Side-chain swaps in a nanobody against a bacterial barrel protein

The target was a bacterial stress responsive alpha-beta barrel domain protein.

Target sequence: MTGAGRTEEKLMLKHIVFIKFKKDATEAEIADMEKGLRALPSIIPEIKGFEFGRDVVRAERSYDFALVAAFADLDAMKRYQVHPSHVEVVGKVKKVAEGLLAVDFTY

Starting nanobody (the binder), numbered sequentially along the chain: QLQLVESGGGLVQAGGSLRLSCTASGSSVFMGWFRQGPGKEREFVASIYVGDGTNYYVDSVKGRFTISRDNAKNTLYLQMNSLKSEDTAVYYCAAVTETGNTFRKHWGKGTRVTVSS

Folding the sequences together gives this model.
Amino acid sequence: MTGAGRTEEKLMLKHIVFIKFKKDATEAEIADMEKGLRALPSIIPEIKGFEFGRDVVRAERSYDFALVAAFADLDAMKRYQVHPSHVEVVGKVKKVAEGLLAVDFTY
Amino acid sequence: QLQLVESGGGLVQAGGSLRLSCTASGSSVFMGWFRQGPGKEREFVASIYVGDGTNYYVDSVKGRFTISRDNAKNTLYLQMNSLKSEDTAVYYCAAVTETGNTFRKHWGKGTRVTVSS
């Protein structure tokens, strides 16, 4: 062991998504997306952590919305992504999103 | 610390009915049921939004199971009708709490349901 740290513990996966909303996205559509997201932890057992919210800084570099989720590993995140309830929420995201960025890292 | 206490499990013949209950020690935004059959992963059964009662079901139980909640008693129910042998599992109550914009999942200890043919 070189003392590098994490070779003795299984790492988890952090999934981070930023959404830029379309100019014509309505508050009702965005709220519908949020309601769909809020339900996912109650449905999808793979979700270990889950938080989201609208940007409050509103700077030039700001996106509009972020989701931060945690999974046991990459395979768990893949099962989440193909889960029917998540696919339904992706449909709602597509109605409101003009841009989407993601970062996935182990921790 | 949110505590969830399930009851109502037991042995029942196929075609029969059973009602599960889960009492929560505090508030949550969603409550639901998961189940784990022998040698299987824990799977979703049903959930209900505490606010407006919006509910969700896995396809295999639609039309047979009904989730409901008594707000005054802070108690979740699962009415299971037309039971099949494949419904045999340990059923777990789950609750999702929201603090700020963070959602945390809480589990009960489970109640066993055995459906005999």

All structures and effects on binding described here came from computation, and none was measured.

The first variant made the swap D52W, replacing a binder aspartate that formed a salt bridge with target K35. The swap was predicted to impair binding severely. The model could not place this variant confidently on the target, perhaps because tryptophan offered no negative charge to pair with the lysine. The starting design remained the current lead.

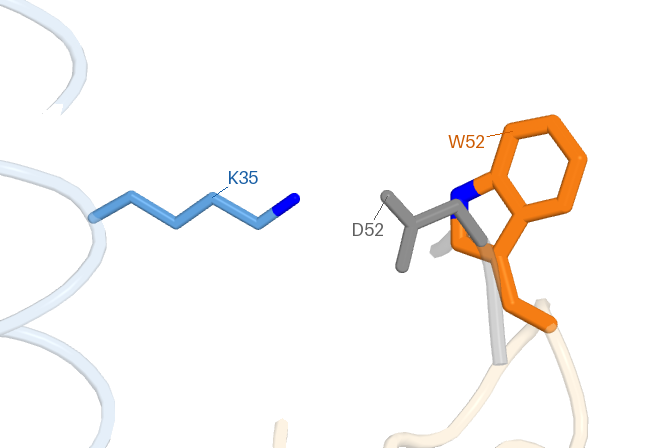
D52W beside target K35, with the old side chain in gray, the new one in orange and the target in blue. Only one of the repeated predictions is pictured each time, with dashes for its possible hydrogen bonds; only those that persist from model to model count as bonds in the text.

Binder S47 lay against S42, in a target helix, and hydrogen-bonded to it. In the S47Q variant, the binder's modelled hold on the target was much weaker, and no reliable complex emerged. Glutamine can also form hydrogen bonds, but it may have been too long for a space that suited serine.

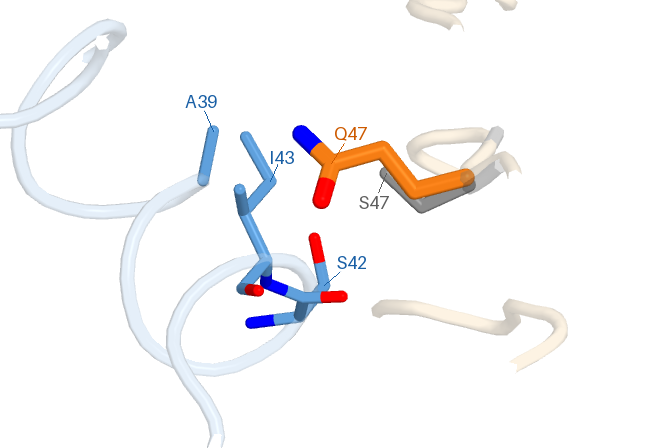
S47Q laid onto the earlier design's pose, with target A39, S42 and I43.

Next came K105R, at a binder lysine that rested on target P41 and hydrogen-bonded to the backbone of P41 and I44. Relative to the current lead, predicted affinity rose sharply. Arginine kept those bonds, added others to the backbone of target P45 and I47, and lay against P45. Its broad guanidinium group can donate to several carbonyls at once, which probably outweighed the nearby positive charge of target K48. This variant became the current lead.

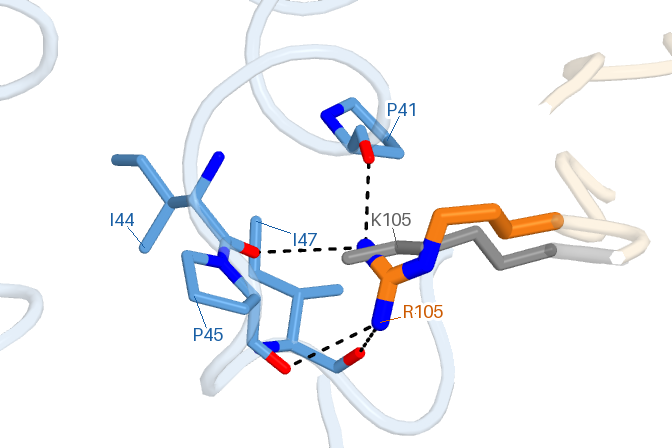
K105R with target P41, I44, P45 and I47.

D52I put a branched hydrocarbon in place of the binder aspartate paired with target K35. By the computation, it greatly impaired binding. The binder's position became uncertain, plausibly because isoleucine could offer the lysine's tip neither a countercharge nor a hydrogen bond.

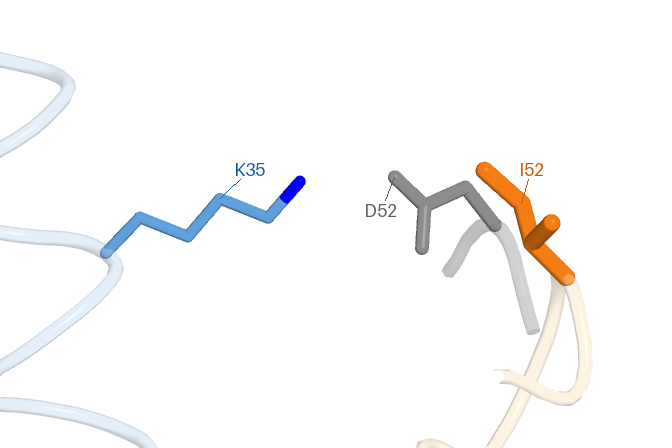
D52I next to target K35.

Binder N101 touched F52, in a target strand, and the two shared a backbone hydrogen bond. With N101Y, the binder's predicted grip was weaker. Tyrosine only grazed target F50, E51 and F52, and the backbone bond was gone. The bulky ring may have been hard to accommodate where the two main chains met.

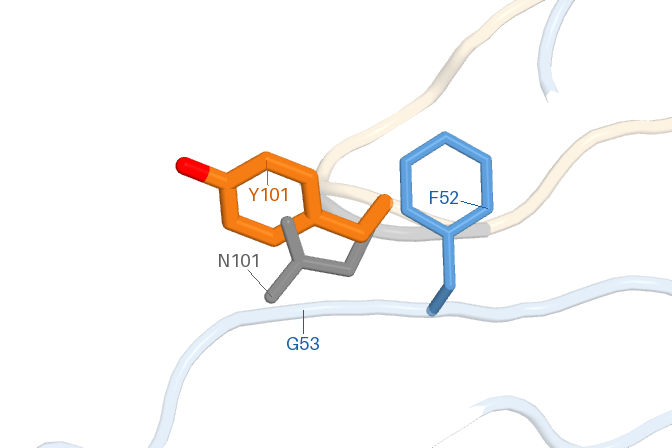
N101Y with target F52 and G53.

F30Y added a hydroxyl to a binder ring that sat against target R38, A39 and S42. Computed affinity was neither clearly raised nor lowered, and the swap was not kept. Tyrosine touched the same residues, suggesting that the ring supplied the useful packing and the hydroxyl added little.

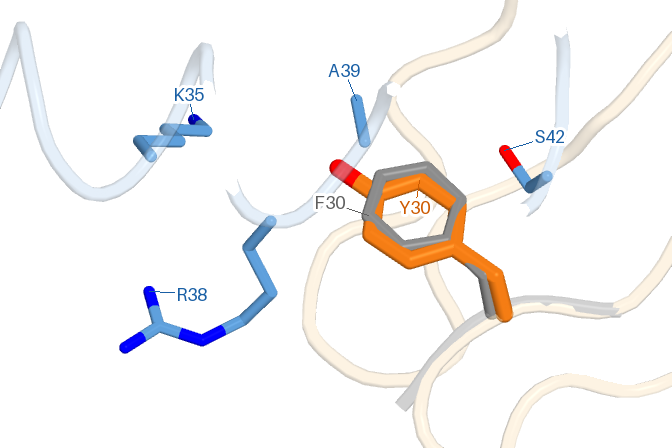
F30Y with target K35, R38, A39 and S42.

Binder F103 nestled against target R38, F50 and F52 and made a backbone hydrogen bond with F50. F103T was expected to weaken binding greatly. Threonine kept that bond and added another to the F50 backbone, but the ring's packing vanished. Elsewhere, binder T54 settled against target K35, while binder N101 stopped packing against target F52. The added contacts apparently could not replace a broad nonpolar surface.

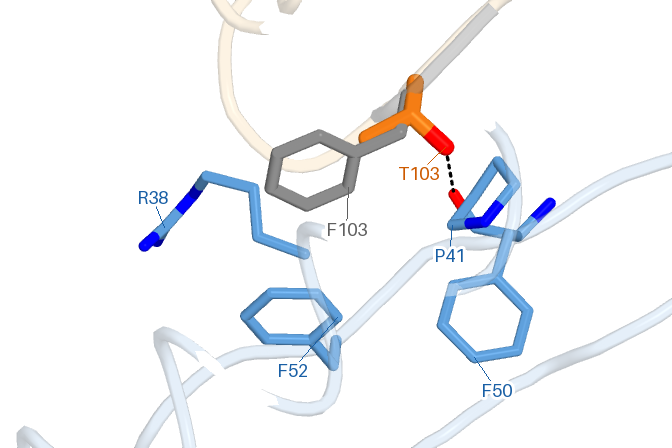
F103T among target R38, P41, F50 and F52.

D52R reversed the charge on the binder's side of the salt bridge to target K35. This variant's computed hold was far weaker than that of the current lead. There was no dependable structure to inspect, but an attraction to the lysine had probably become a repulsion.

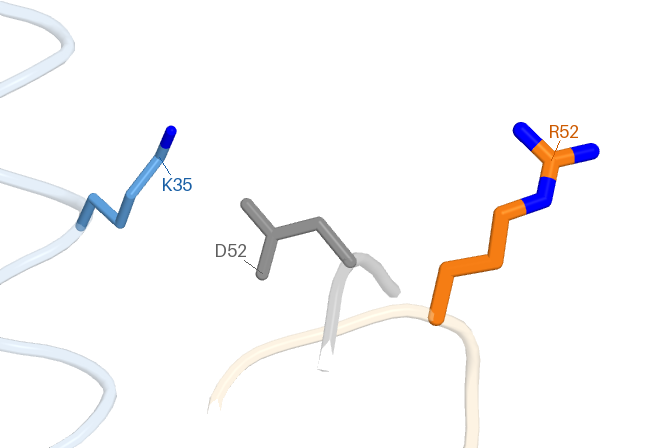
D52R alongside target K35.

N101W placed an indole at the binder position that touched target F52 and bonded to its backbone. Predicted affinity fell. Tryptophan preserved the backbone bond and lay against target F52 and G53, so the contacts did not explain the loss. Together with the tyrosine result, it suggested that large aromatic groups suited this position less well than asparagine.

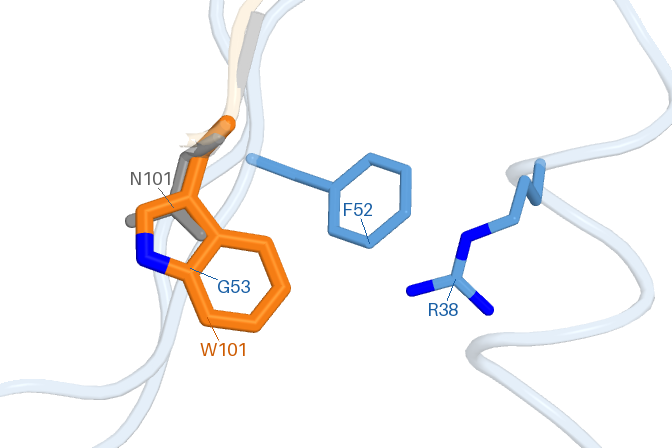
N101W with target R38, F52 and G53.

S47D introduced an acid where the binder's serine touched and hydrogen-bonded to target S42. The swap was predicted to damage binding badly, and the model found no convincing arrangement of the two proteins. Aspartate and glutamine are both larger than serine and lack its hydroxyl, so a tight, specific fit could account for both results. Burying a charge may have added to the cost here.

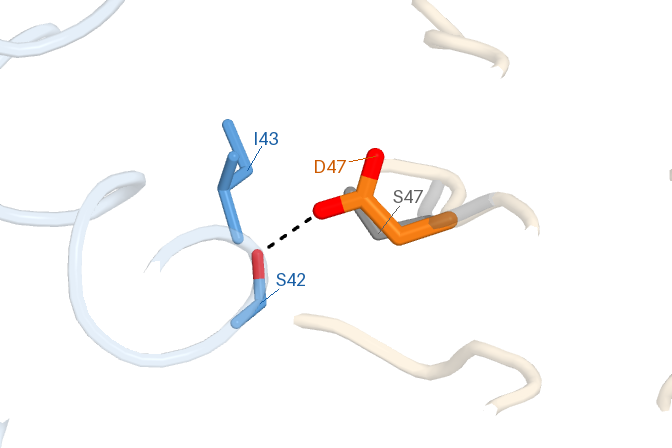
S47D near target S42 and I43.

Binder T102 leaned on E51, in the target strand, and formed a hydrogen bond with it. In the T102I variant, the modelled hold was essentially unchanged. Isoleucine still touched E51 but could not make the bond, which therefore seemed to contribute little, perhaps because water could satisfy the glutamate equally well. The current lead kept its threonine.

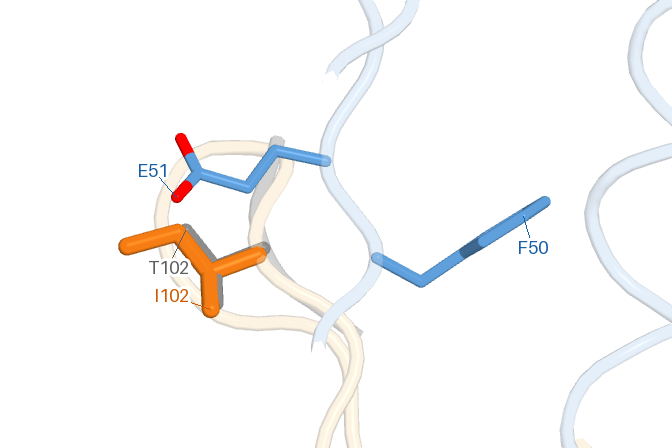
T102I with target F50 and E51.

F30Q exchanged the binder ring lying on target R38, A39 and S42 for a flexible amide. Against the current lead, expected affinity dropped steeply, and the variant could not be positioned with confidence. Since tyrosine had been tolerated, the likely problem was the loss of a hydrophobic body against the helix, more than the mere presence of a polar group.

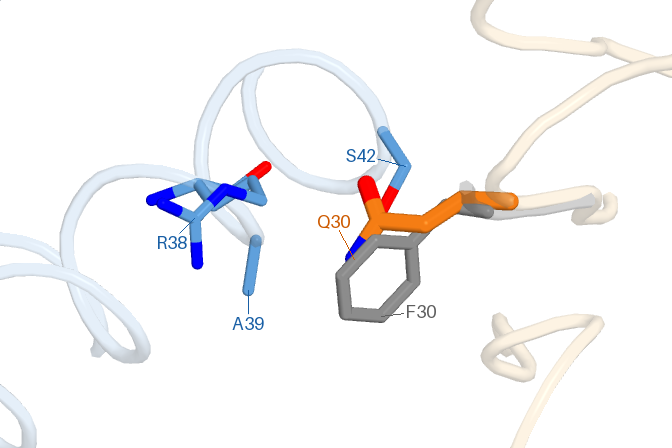
F30Q beside target R38, A39 and S42.

D52L replaced the binder's salt-bridge partner for target K35 with an uncharged residue of similar shape. In the prediction, binding suffered heavily, and no trustworthy complex was obtained. Aromatic, aliphatic and basic replacements had all fared alike, pointing to the negative charge as the important feature.

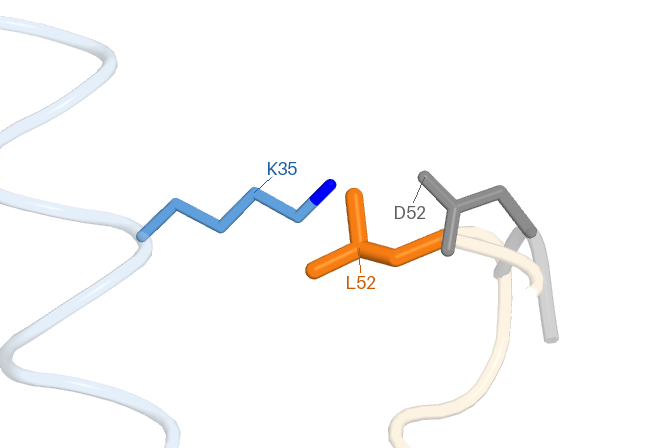
D52L superimposed on the earlier design's pose, with target K35.

F103R changed the binder phenylalanine that contacted target R38, F50 and F52. The binder's predicted hold was weaker in this variant. Arginine retained the backbone bond to target F50 and the packing against F52, but brought a positive charge close to target R38, which binder Y49 now touched. Its long side chain may have replaced part of the ring's surface, explaining a milder loss than with threonine despite the likely repulsion.

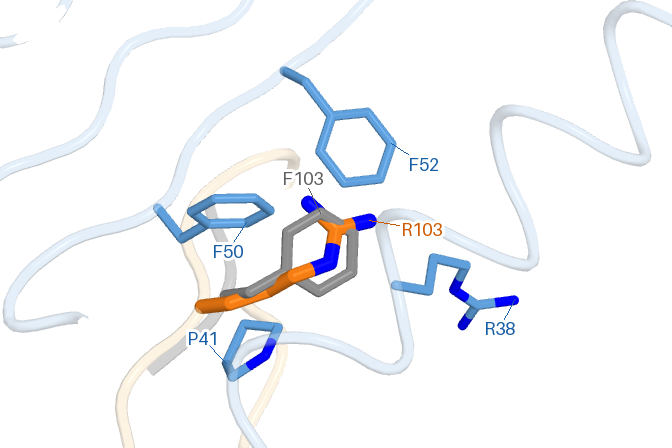
F103R with target R38, P41, F50 and F52.

E98Q neutralized a binder glutamate that formed a salt bridge with target R38. Relative to the current lead, computed affinity was much higher. Glutamine made only glancing contact with R38, while binder Y49 came to rest against that arginine. Possibly the salt bridge had not repaid the cost of stripping water from the glutamate, or its removal freed R38 to meet the tyrosine. The swap joined K105R in the current lead.

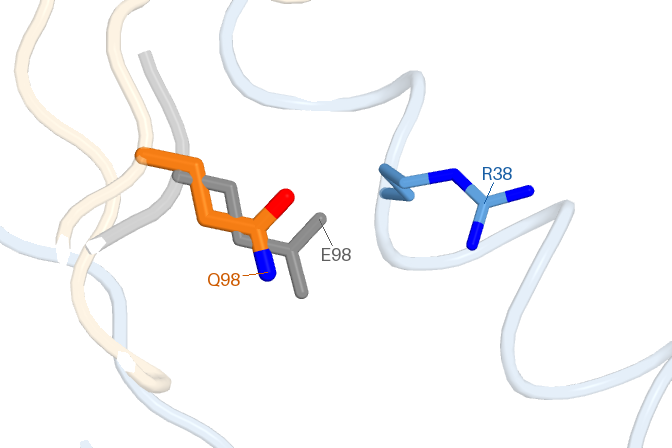
E98Q beside target R38.

Binder R105 lay on target P45 and hydrogen-bonded to the backbone of P41, I44, P45 and I47. R105F was predicted to weaken binding drastically, leaving the binder without a well-defined placement. A phenyl ring cannot donate those hydrogen bonds, so the swap probably removed an anchor that nonpolar contact could not replace.

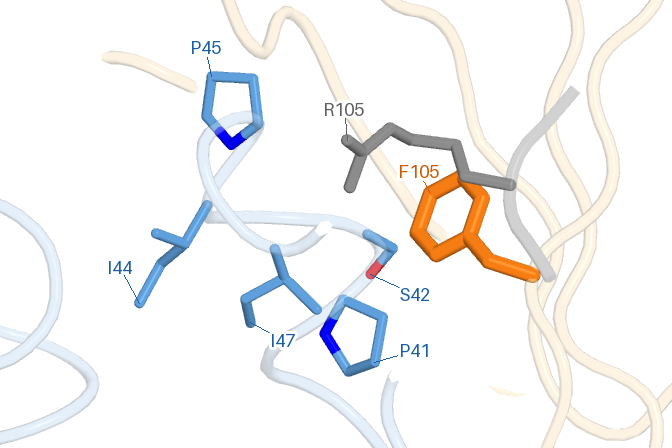
R105F with target P41, S42, I44, P45 and I47.

F30L substituted a smaller, aliphatic side chain for the binder ring on target R38, A39 and S42. In this variant, the modelled hold was stronger. Leucine kept the same partners, binder V29 reached target R38, and binder Y49 gained both packing against target K35 and a hydrogen bond to its backbone. A compact hydrophobic group may have let its neighbors settle closer to the helix. The swap was carried into the current lead.

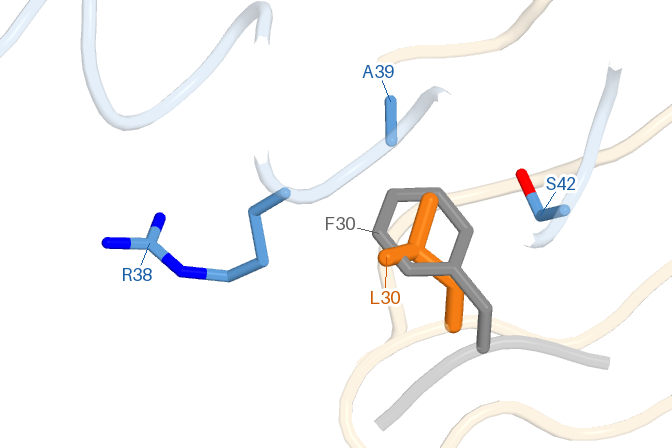
F30L against target R38, A39 and S42.

Y49Q altered the binder tyrosine that now spanned target K35, R38 and A39 and bonded to the K35 backbone. Predicted affinity was lowered. Glutamine kept the K35 contacts and hydrogen-bonded to R38, but no longer packed against R38 or A39. Binder S47 also lost its packing against target S42. The ring's coverage of the helix was probably worth more than the new bond.

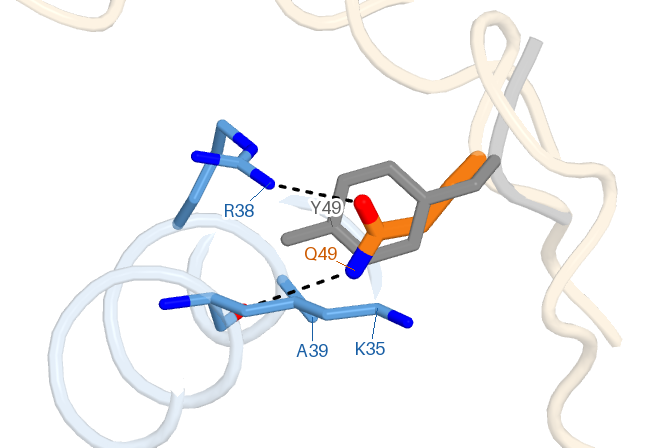
Y49Q with target K35, R38 and A39.

F103W enlarged the binder residue that, in the current lead, touched target R38 and F52 and shared a backbone bond with F50. The computation indicated a large loss of binding. Tryptophan made the same contacts, so these offered no explanation, although the larger ring may have strained the fit.

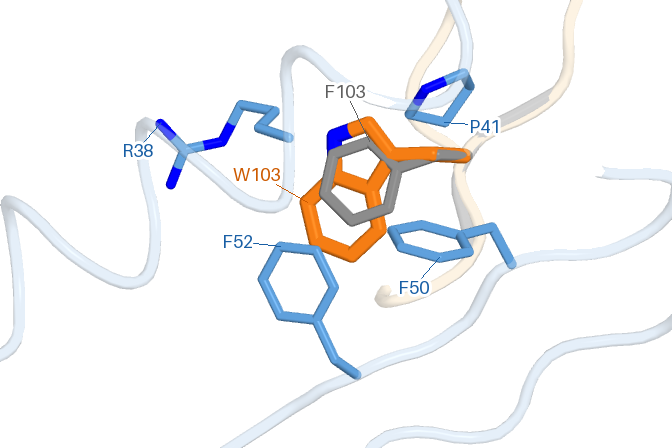
F103W amid target R38, P41, F50 and F52.

The best design overall carried F30L/E98Q/K105R. It was predicted to bind far better than the starting nanobody, and its interface was modelled with confidence.

Final sequence: QLQLVESGGGLVQAGGSLRLSCTASGSSVLMGWFRQGPGKEREFVASIYVGDGTNYYVDSVKGRFTISRDNAKNTLYLQMNSLKSEDTAVYYCAAVTQTGNTFRRHWGKGTRVTVSS

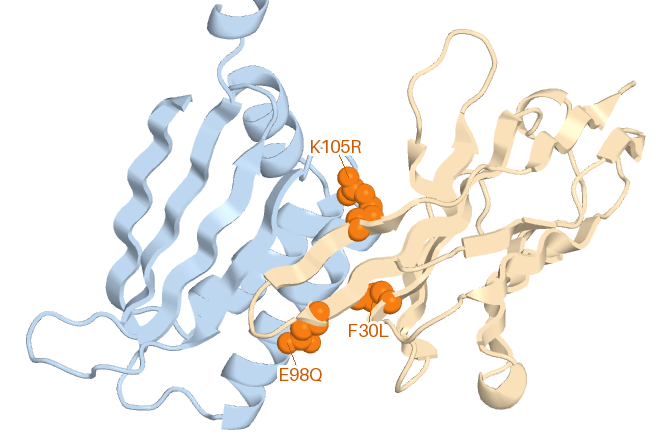
The whole final complex, with the target in pale blue, the binder in pale orange and the side chains changed by F30L/E98Q/K105R as orange spheres.

Against this target, the predictions favored a binder with specific polar anchors: aspartate at position 52 to pair with target K35, a small serine at 47 to bond with target S42, and arginine at 105 to engage the target backbone around the I44 and P45 loop. Salt bridges had to be judged individually, since binder position 98, facing target R38, did much better as neutral glutamine than as glutamate.

Along the target's helical surface, the predictions favored well-fitted packing, with leucine at binder position 30 and tyrosine at 49. Binder F34, F44, Y56 and V96 also covered this region, though they were never varied. At the target strand, the preferred binder made backbone hydrogen bonds through N101 and F103, with phenylalanine the best side chain tried at 103, while position 102 accepted either threonine or isoleucine.

The binder changes to avoid, according to the predictions, were removing the acid at 52, enlarging or charging 47, placing a big aromatic group at 101, trading the hydrophobic surface at 30 or 49 for glutamine, shrinking, enlarging or charging the side chain at 103, and giving up the hydrogen-bond donors at 105.